User: The target is the manganese transport regulator from Bacillales, or possibly one domain of it. Its sequence is: MKHVIPISSKRYILEIYLLQEAHGHATISGIAKVLRVTVSAASKMAGKLKTDGYIHFQPYGTVTLTKAGLEIAKKLFQDHQVLMEFYQIIGVEEKLIKKKVREVEMHIGTEVVFKIKSFIENHKKNA

The starting design is a 64-residue minibinder: SSRKERIRRVADRALAALRRRYKGKEDSPRFKRQAKLIEDLAEFGEKGDPFLRLILEAIVEALS

Predicted starting complex, target first:
Amino acid sequence: MKHVIPISSKRYILEIYLLQEAHGHATISGIAKVLRVTVSAASKMAGKLKTDGYIHFQPYGTVTLTKAGLEIAKKLFQDHQVLMEFYQIIGVEEKLIKKKVREVEMHIGTEVVFKIKSFIENHKKNA
Amino acid sequence: SSRKERIRRVADRALAALRRRYKGKEDSPRFKRQAKLIEDLAEFGEKGDPFLRLILEAIVEALS
Repeated sequence: MKHVIPISSKRYILEIYLLQEAHGHATISGIAKVLRVTVSAASKMAGKLKTDGYIHFQPYGTVTLTKAGLEIAKKLFQDHQVLMEFYQIIGVEEKLIKKKVREVEMHIGTEVVFKIKSFIENHKKNA
Repeated sequence: SSRKERIRRVADRALAALRRRYKGKEDSPRFKRQAKLIEDLAEFGEKGDPFLRLILEAIVEALS
């Protein structure tokens, strides 16, 4: 059975991963704060992600990624890091980089990411 | 104006900004690589990746 993963699900999966990398844990309140949504909305989406097999979640507990969720998060994180570095290289103000990456990272195609990655590699060789 | 026209317009602004940054050095490898990337992003956006306009706008801001 196919599953096209919704962009909203991808956003949550990546932010859970980022919170774990930054703080060693992710909670519903932490996710809600980063995504600027209500705790109720975050809890509802977490329930969906648990049902879909991407997270382990209990109310008021920590949120962790399943093996399937982690595989998705790592792919999204690779694209996230490529875009972060790209904006830094082209001179986007550091305080704006994360916001601008978040605006596009869930929508950009693999071929575009590959072109950006190639640009970065060539930039490093000729810097 | 269509999506293709809006994307082309932003790409042209990015290229113009790049030329201003590289005035007198448009034959340099660094200019050519950045110009090629801008054109590739525009092409992908014209094919139906509408969020590339946001990336191109970020490039315009960075080069201005």

What is the site like?

Advisor: It is mostly helical, with hydrophobic target residues such as F86, I90, V104, V112 and F119 alongside polar ones such as K100, H107 and K115. The binder faces it with helices 2 and 3. All structures and outcomes here come from computation, not measurement.

User: Say whether the binder mutation I55K raises predicted binding.

Advisor: It doesn't; it lowers it. I55, on helix 3, rests against target V104 and I108, while the lysine variant cannot be placed reliably. A charge probably suits this hydrophobic patch poorly.

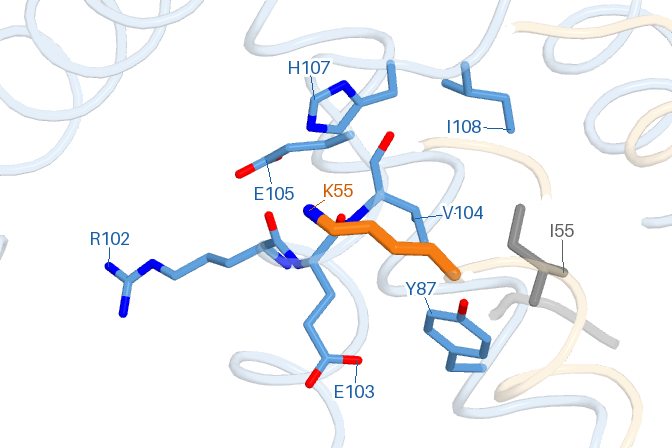
I55K laid onto the earlier design's pose near target V104 and I108, with the old side chain gray, the new one orange and target residues blue. Throughout, dashed lines are the polar contacts of just the one model drawn; the discussion ignores those that don't recur across predictions.

User: Is F51Y predicted to strengthen or weaken binding?

Advisor: It is predicted to strengthen it greatly, and this variant becomes the incumbent. Both rings lie against target H107 from helix 3. The added hydroxyl may suit that polar neighbor, though no new contact explains the gain.

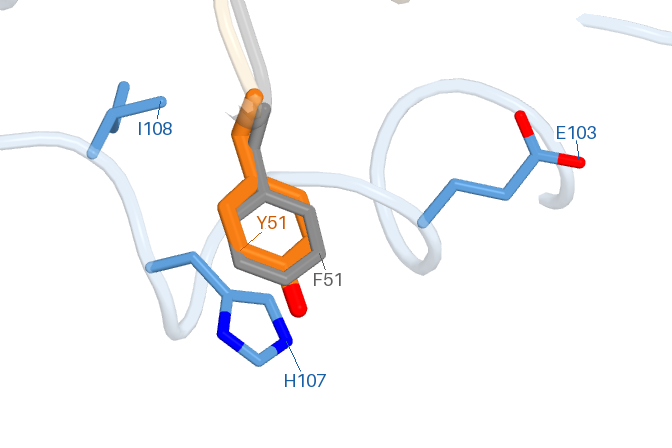
F51Y beside target E103, H107 and I108.

User: Is the I7M variant expected to outperform the incumbent?

Advisor: No, it falls far behind. Neither side chain at this helix 1 position keeps steady contact with the target, so the contacts don't explain the loss.

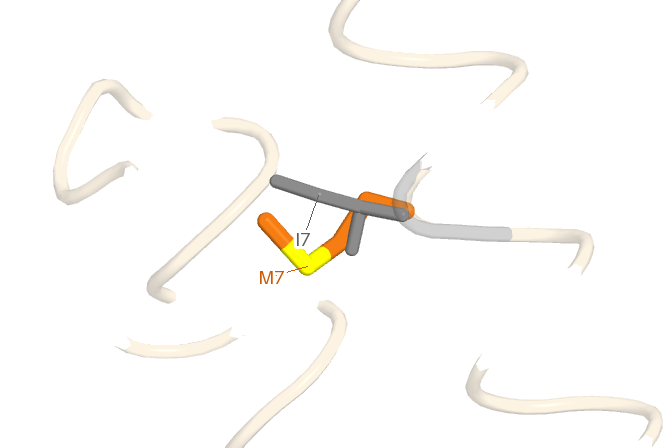
I7M, with no target residue close enough to draw.

User: Does L41I compromise modelled recognition of the target?

Advisor: Yes, severely. L41, on helix 2, only grazes target V112 and I116. Isoleucine holds no steady contact, although binder L37 gains one with target K115. Branching nearer the backbone may disturb how the helix packs.

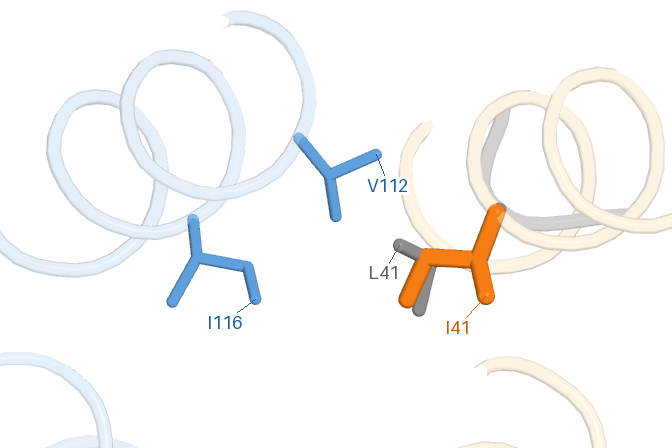
L41I near target V112 and I116.

User: Does R33M make this a weaker binder in the predictions?

Advisor: Yes, much weaker. R33, on helix 2, meets target F119 and N126. The uncharged methionine keeps F119 and trades N126 for N122 and H123, which does not obviously explain so large a drop.

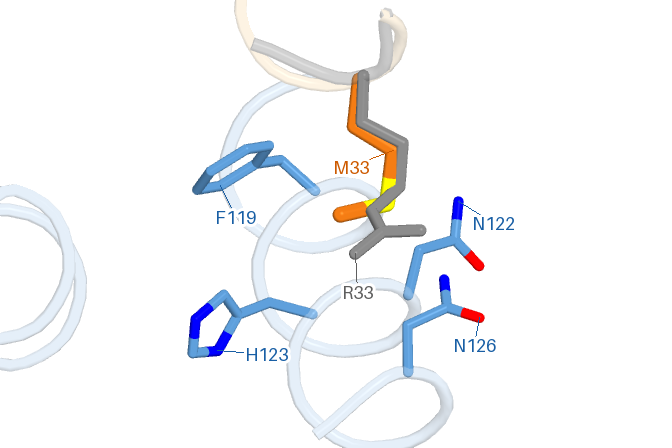
R33M among target F119, N122, H123 and N126.

User: Say whether Y51S raises computed binding.

Advisor: It doesn't; it lowers it sharply. Tyrosine leans on target H107, whereas serine leaves the binder's placement uncertain. It is probably too short to preserve that contact.

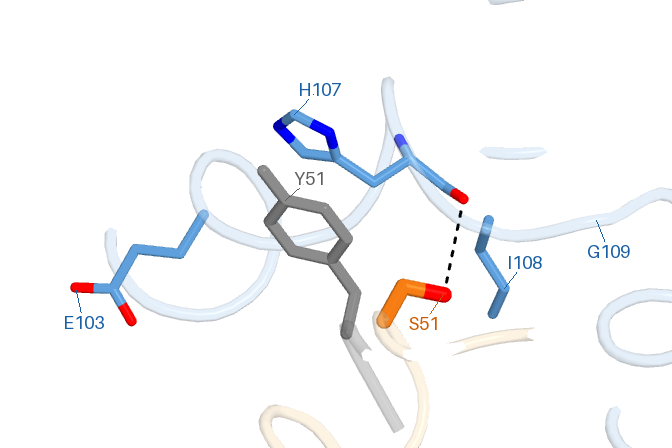
Y51S near target E103, H107 and I108.

User: Should we expect I55P to strengthen or weaken binding?

Advisor: It is predicted to weaken it greatly. Proline still touches target V104, and binder L52 gains target I108, but binder L54 and A58 lose target V104 and K100, respectively. Lacking a backbone amide hydrogen, proline probably distorts helix 3.

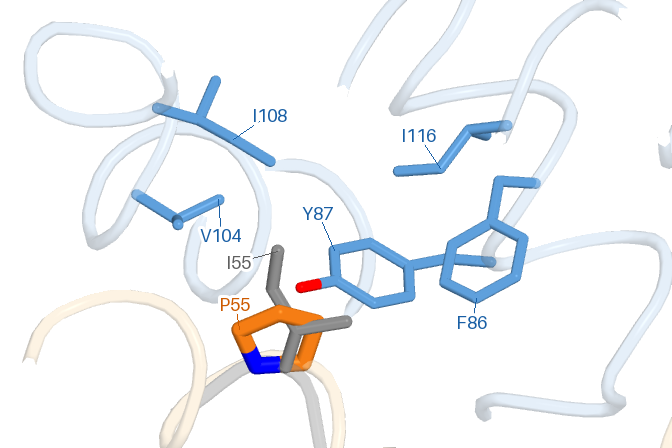
I55P facing target F86, V104 and I108.

User: Does the R33G variant beat the incumbent at predicted binding?

Advisor: No, it does far worse. Glycine gives up target N126 and only brushes F119, though binder R30 picks up target H123. Lost packing and a more flexible helix could both contribute.

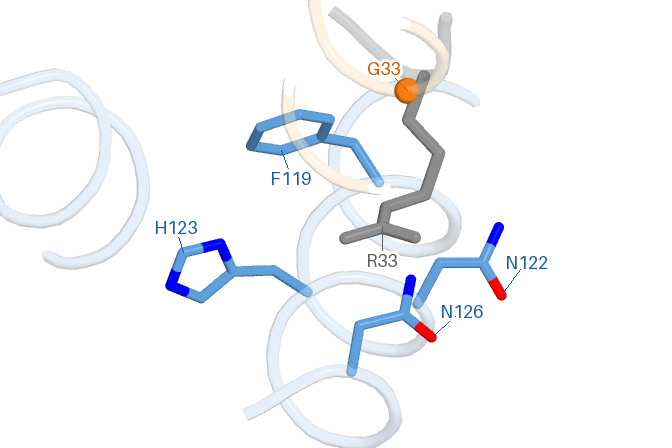
R33G near target F119 and N126.

User: Is E61I predicted to compromise recognition?

Advisor: Yes, heavily. E61, on helix 3, forms a salt bridge with target K100, and with isoleucine no dependable bound arrangement emerges. Losing the charge pair is the likely cause.

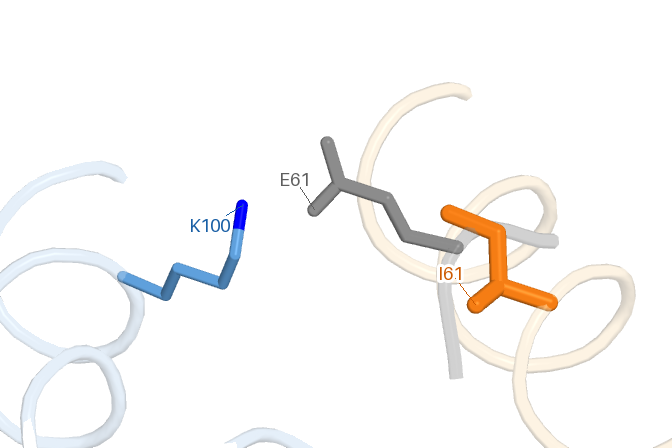
E61I opposite target K100.

User: Does Q34Y make the modelled binding weaker?

Advisor: No, stronger, and this variant becomes the incumbent, retaining F51Y. On helix 2, glutamine touches target F119, while tyrosine spans F119 and I90, suggesting that its ring covers this hydrophobic surface better. Binder R30 also gains target H123 and binder L37 gains target K115, while binder I59 loses target I90.

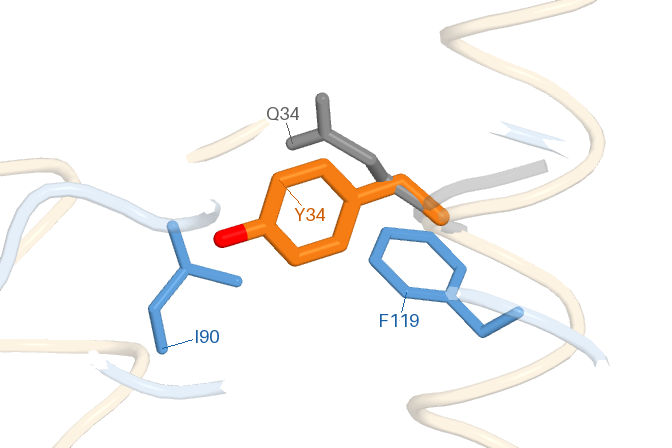
Q34Y beside target I90 and F119.

User: Say whether R33T raises predicted binding.

Advisor: It doesn't; binding is about flat. In this incumbent, R33 touches target F119, N122 and N126 and hydrogen-bonds to the N126 backbone. Threonine keeps only F119 and N122. However, binder P29 now meets N126 and binder R30 bonds to the backbone of target H123, which may compensate.

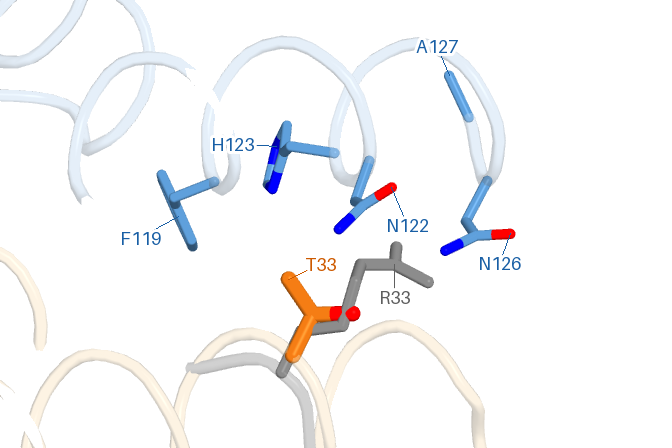
R33T among target F119, N122 and N126.

User: Is R33Y predicted to strengthen or weaken binding?

Advisor: Neither; it stays about the same. Of arginine's partners, tyrosine retains only target N122. The same P29 and R30 contacts appear, so binder neighbors may again make up the difference.

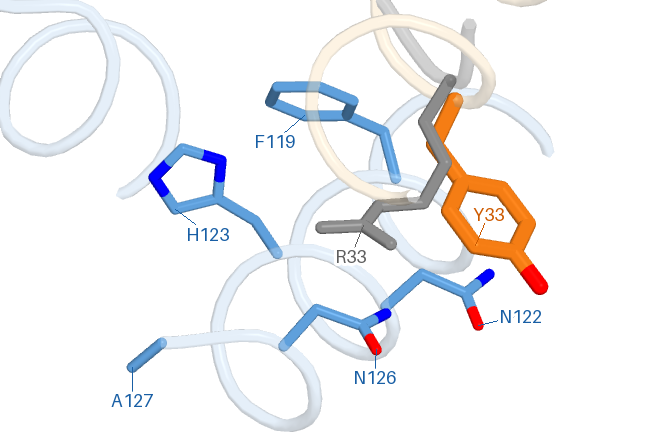
R33Y near target F119, N122 and N126.

User: Does the R30Q variant outperform the incumbent in computed binding?

Advisor: No, they perform alike. R30, on helix 2, lies against target H123 and A127. Glutamine instead hydrogen-bonds to the backbone of target N126 as binder R33 loses its own bond there, plausibly an even exchange.

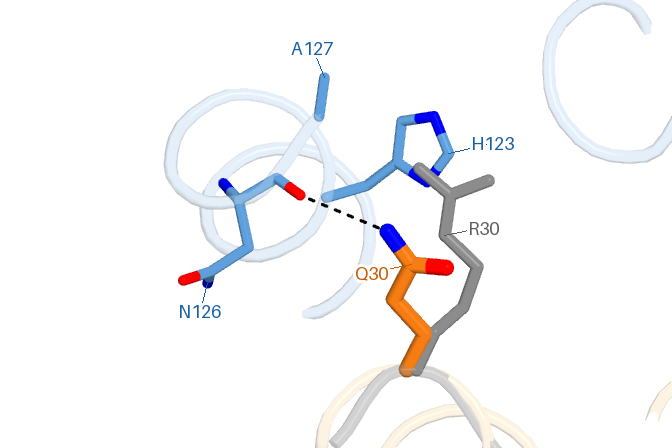
R30Q beside target H123, N126 and A127.

User: Does R30K compromise predicted recognition?

Advisor: No, it is essentially unaffected. Lysine keeps the positive charge but loses target A127 and only skims H123, suggesting that these contacts contribute little.

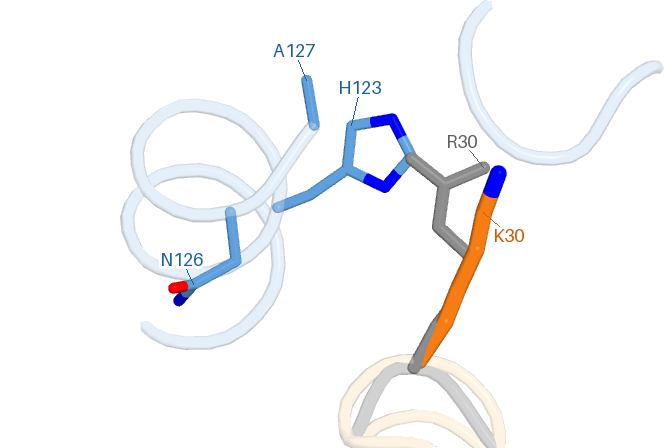
R30K near target H123, N126 and A127.

User: Is Y51Q expected to make a weaker binder?

Advisor: No, predicted binding is about unchanged. Glutamine maintains the contact with target H107, binder D49 gains packing and a hydrogen bond with that histidine, and binder L52 reaches target I108. A ring appears dispensable here if the side chain is polar and long enough.

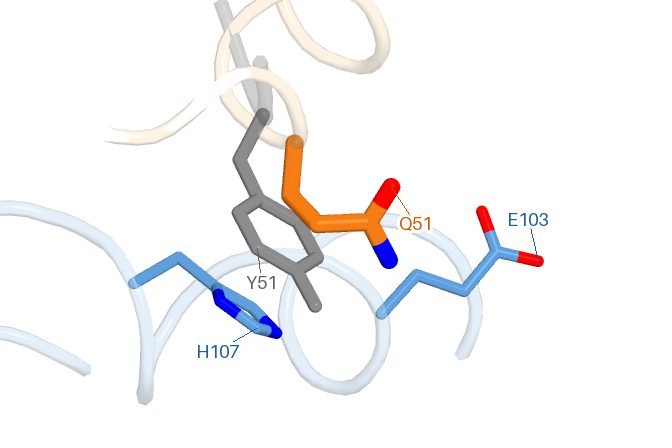
Y51Q beside target E103 and H107.

User: Say whether D40E raises modelled binding.

Advisor: It doesn't; binding holds level. Either acid on helix 2 rests against target K115 and forms a salt bridge, so charge seems to matter more than length. Binder R30 gains a bond to the backbone of target A127, and binder K36 no longer sits close to the like-charged K115, without a net benefit.

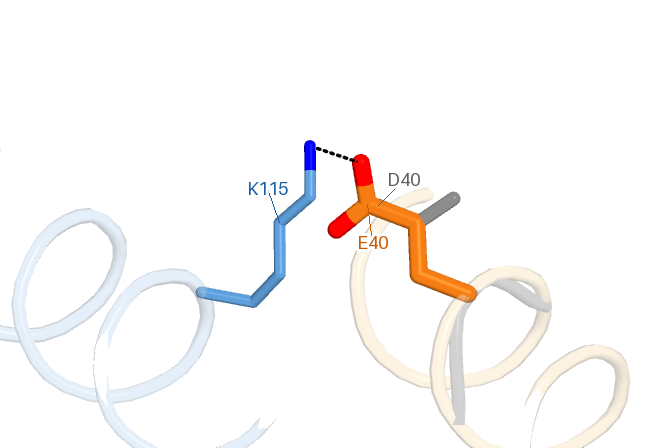
D40E opposite target K115.

User: Is L37D predicted to strengthen or weaken binding?

Advisor: It is predicted to weaken it greatly. L37, on helix 2, nestles against target F86, K115 and F119. Aspartate keeps only F119 and adds a hydrogen bond to target N122, while binder Y34 loses target I90 and binder R33 loses its bond to target N126. The new bond probably cannot repay the cost of placing a charge against aromatic rings.

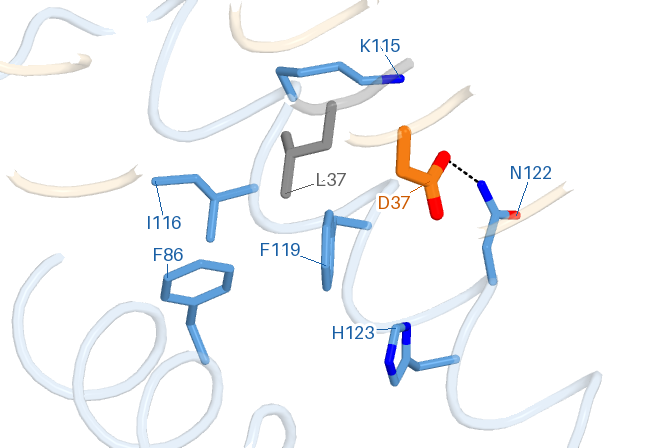
L37D among target F86, K115, F119 and N122.

User: Which design comes out best overall?

Advisor: The one carrying F51Y and Q34Y. It is predicted to bind far better than the start, with a confidently modelled interface. Its sequence is: SSRKERIRRVADRALAALRRRYKGKEDSPRFKRYAKLIEDLAEFGEKGDPYLRLILEAIVEALS

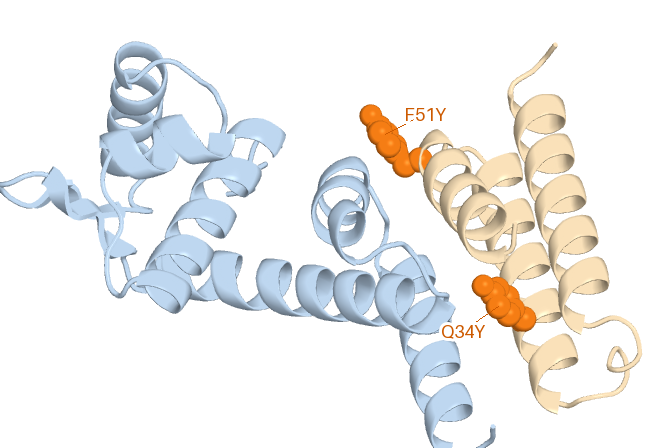
The final complex, with the target pale blue, the binder pale orange and the F51Y and Q34Y side chains as orange spheres.

User: What does this target want from a binder?

Advisor: The predictions favor a hydrophobic face on two intact helices. Binder L37 covers target F86 and F119, binder I55 meets target V104, and tyrosine at binder position 34 spans target I90 and F119. Binder F44, L52, L54, A58, I59 and A62 complete that face, though no variant tests them.

Around it, they favor an acid at binder position 61 for target K100, and accept either acid at 40 for target K115. At 51 they prefer a polar side chain that reaches target H107, either tyrosine or glutamine. Binder position 30 tolerates lysine or glutamine. Position 33 is less clear: methionine and glycine do far worse before Q34Y, while threonine and tyrosine are neutral after it, so side chain and background cannot be separated.

The predictions disfavor charge at binder positions 37 and 55, proline or glycine at the helical positions tried, serine at 51, and loss of the acid at 61. They also warn against I7M and L41I: even conservative mutations with little or no target contact can be costly.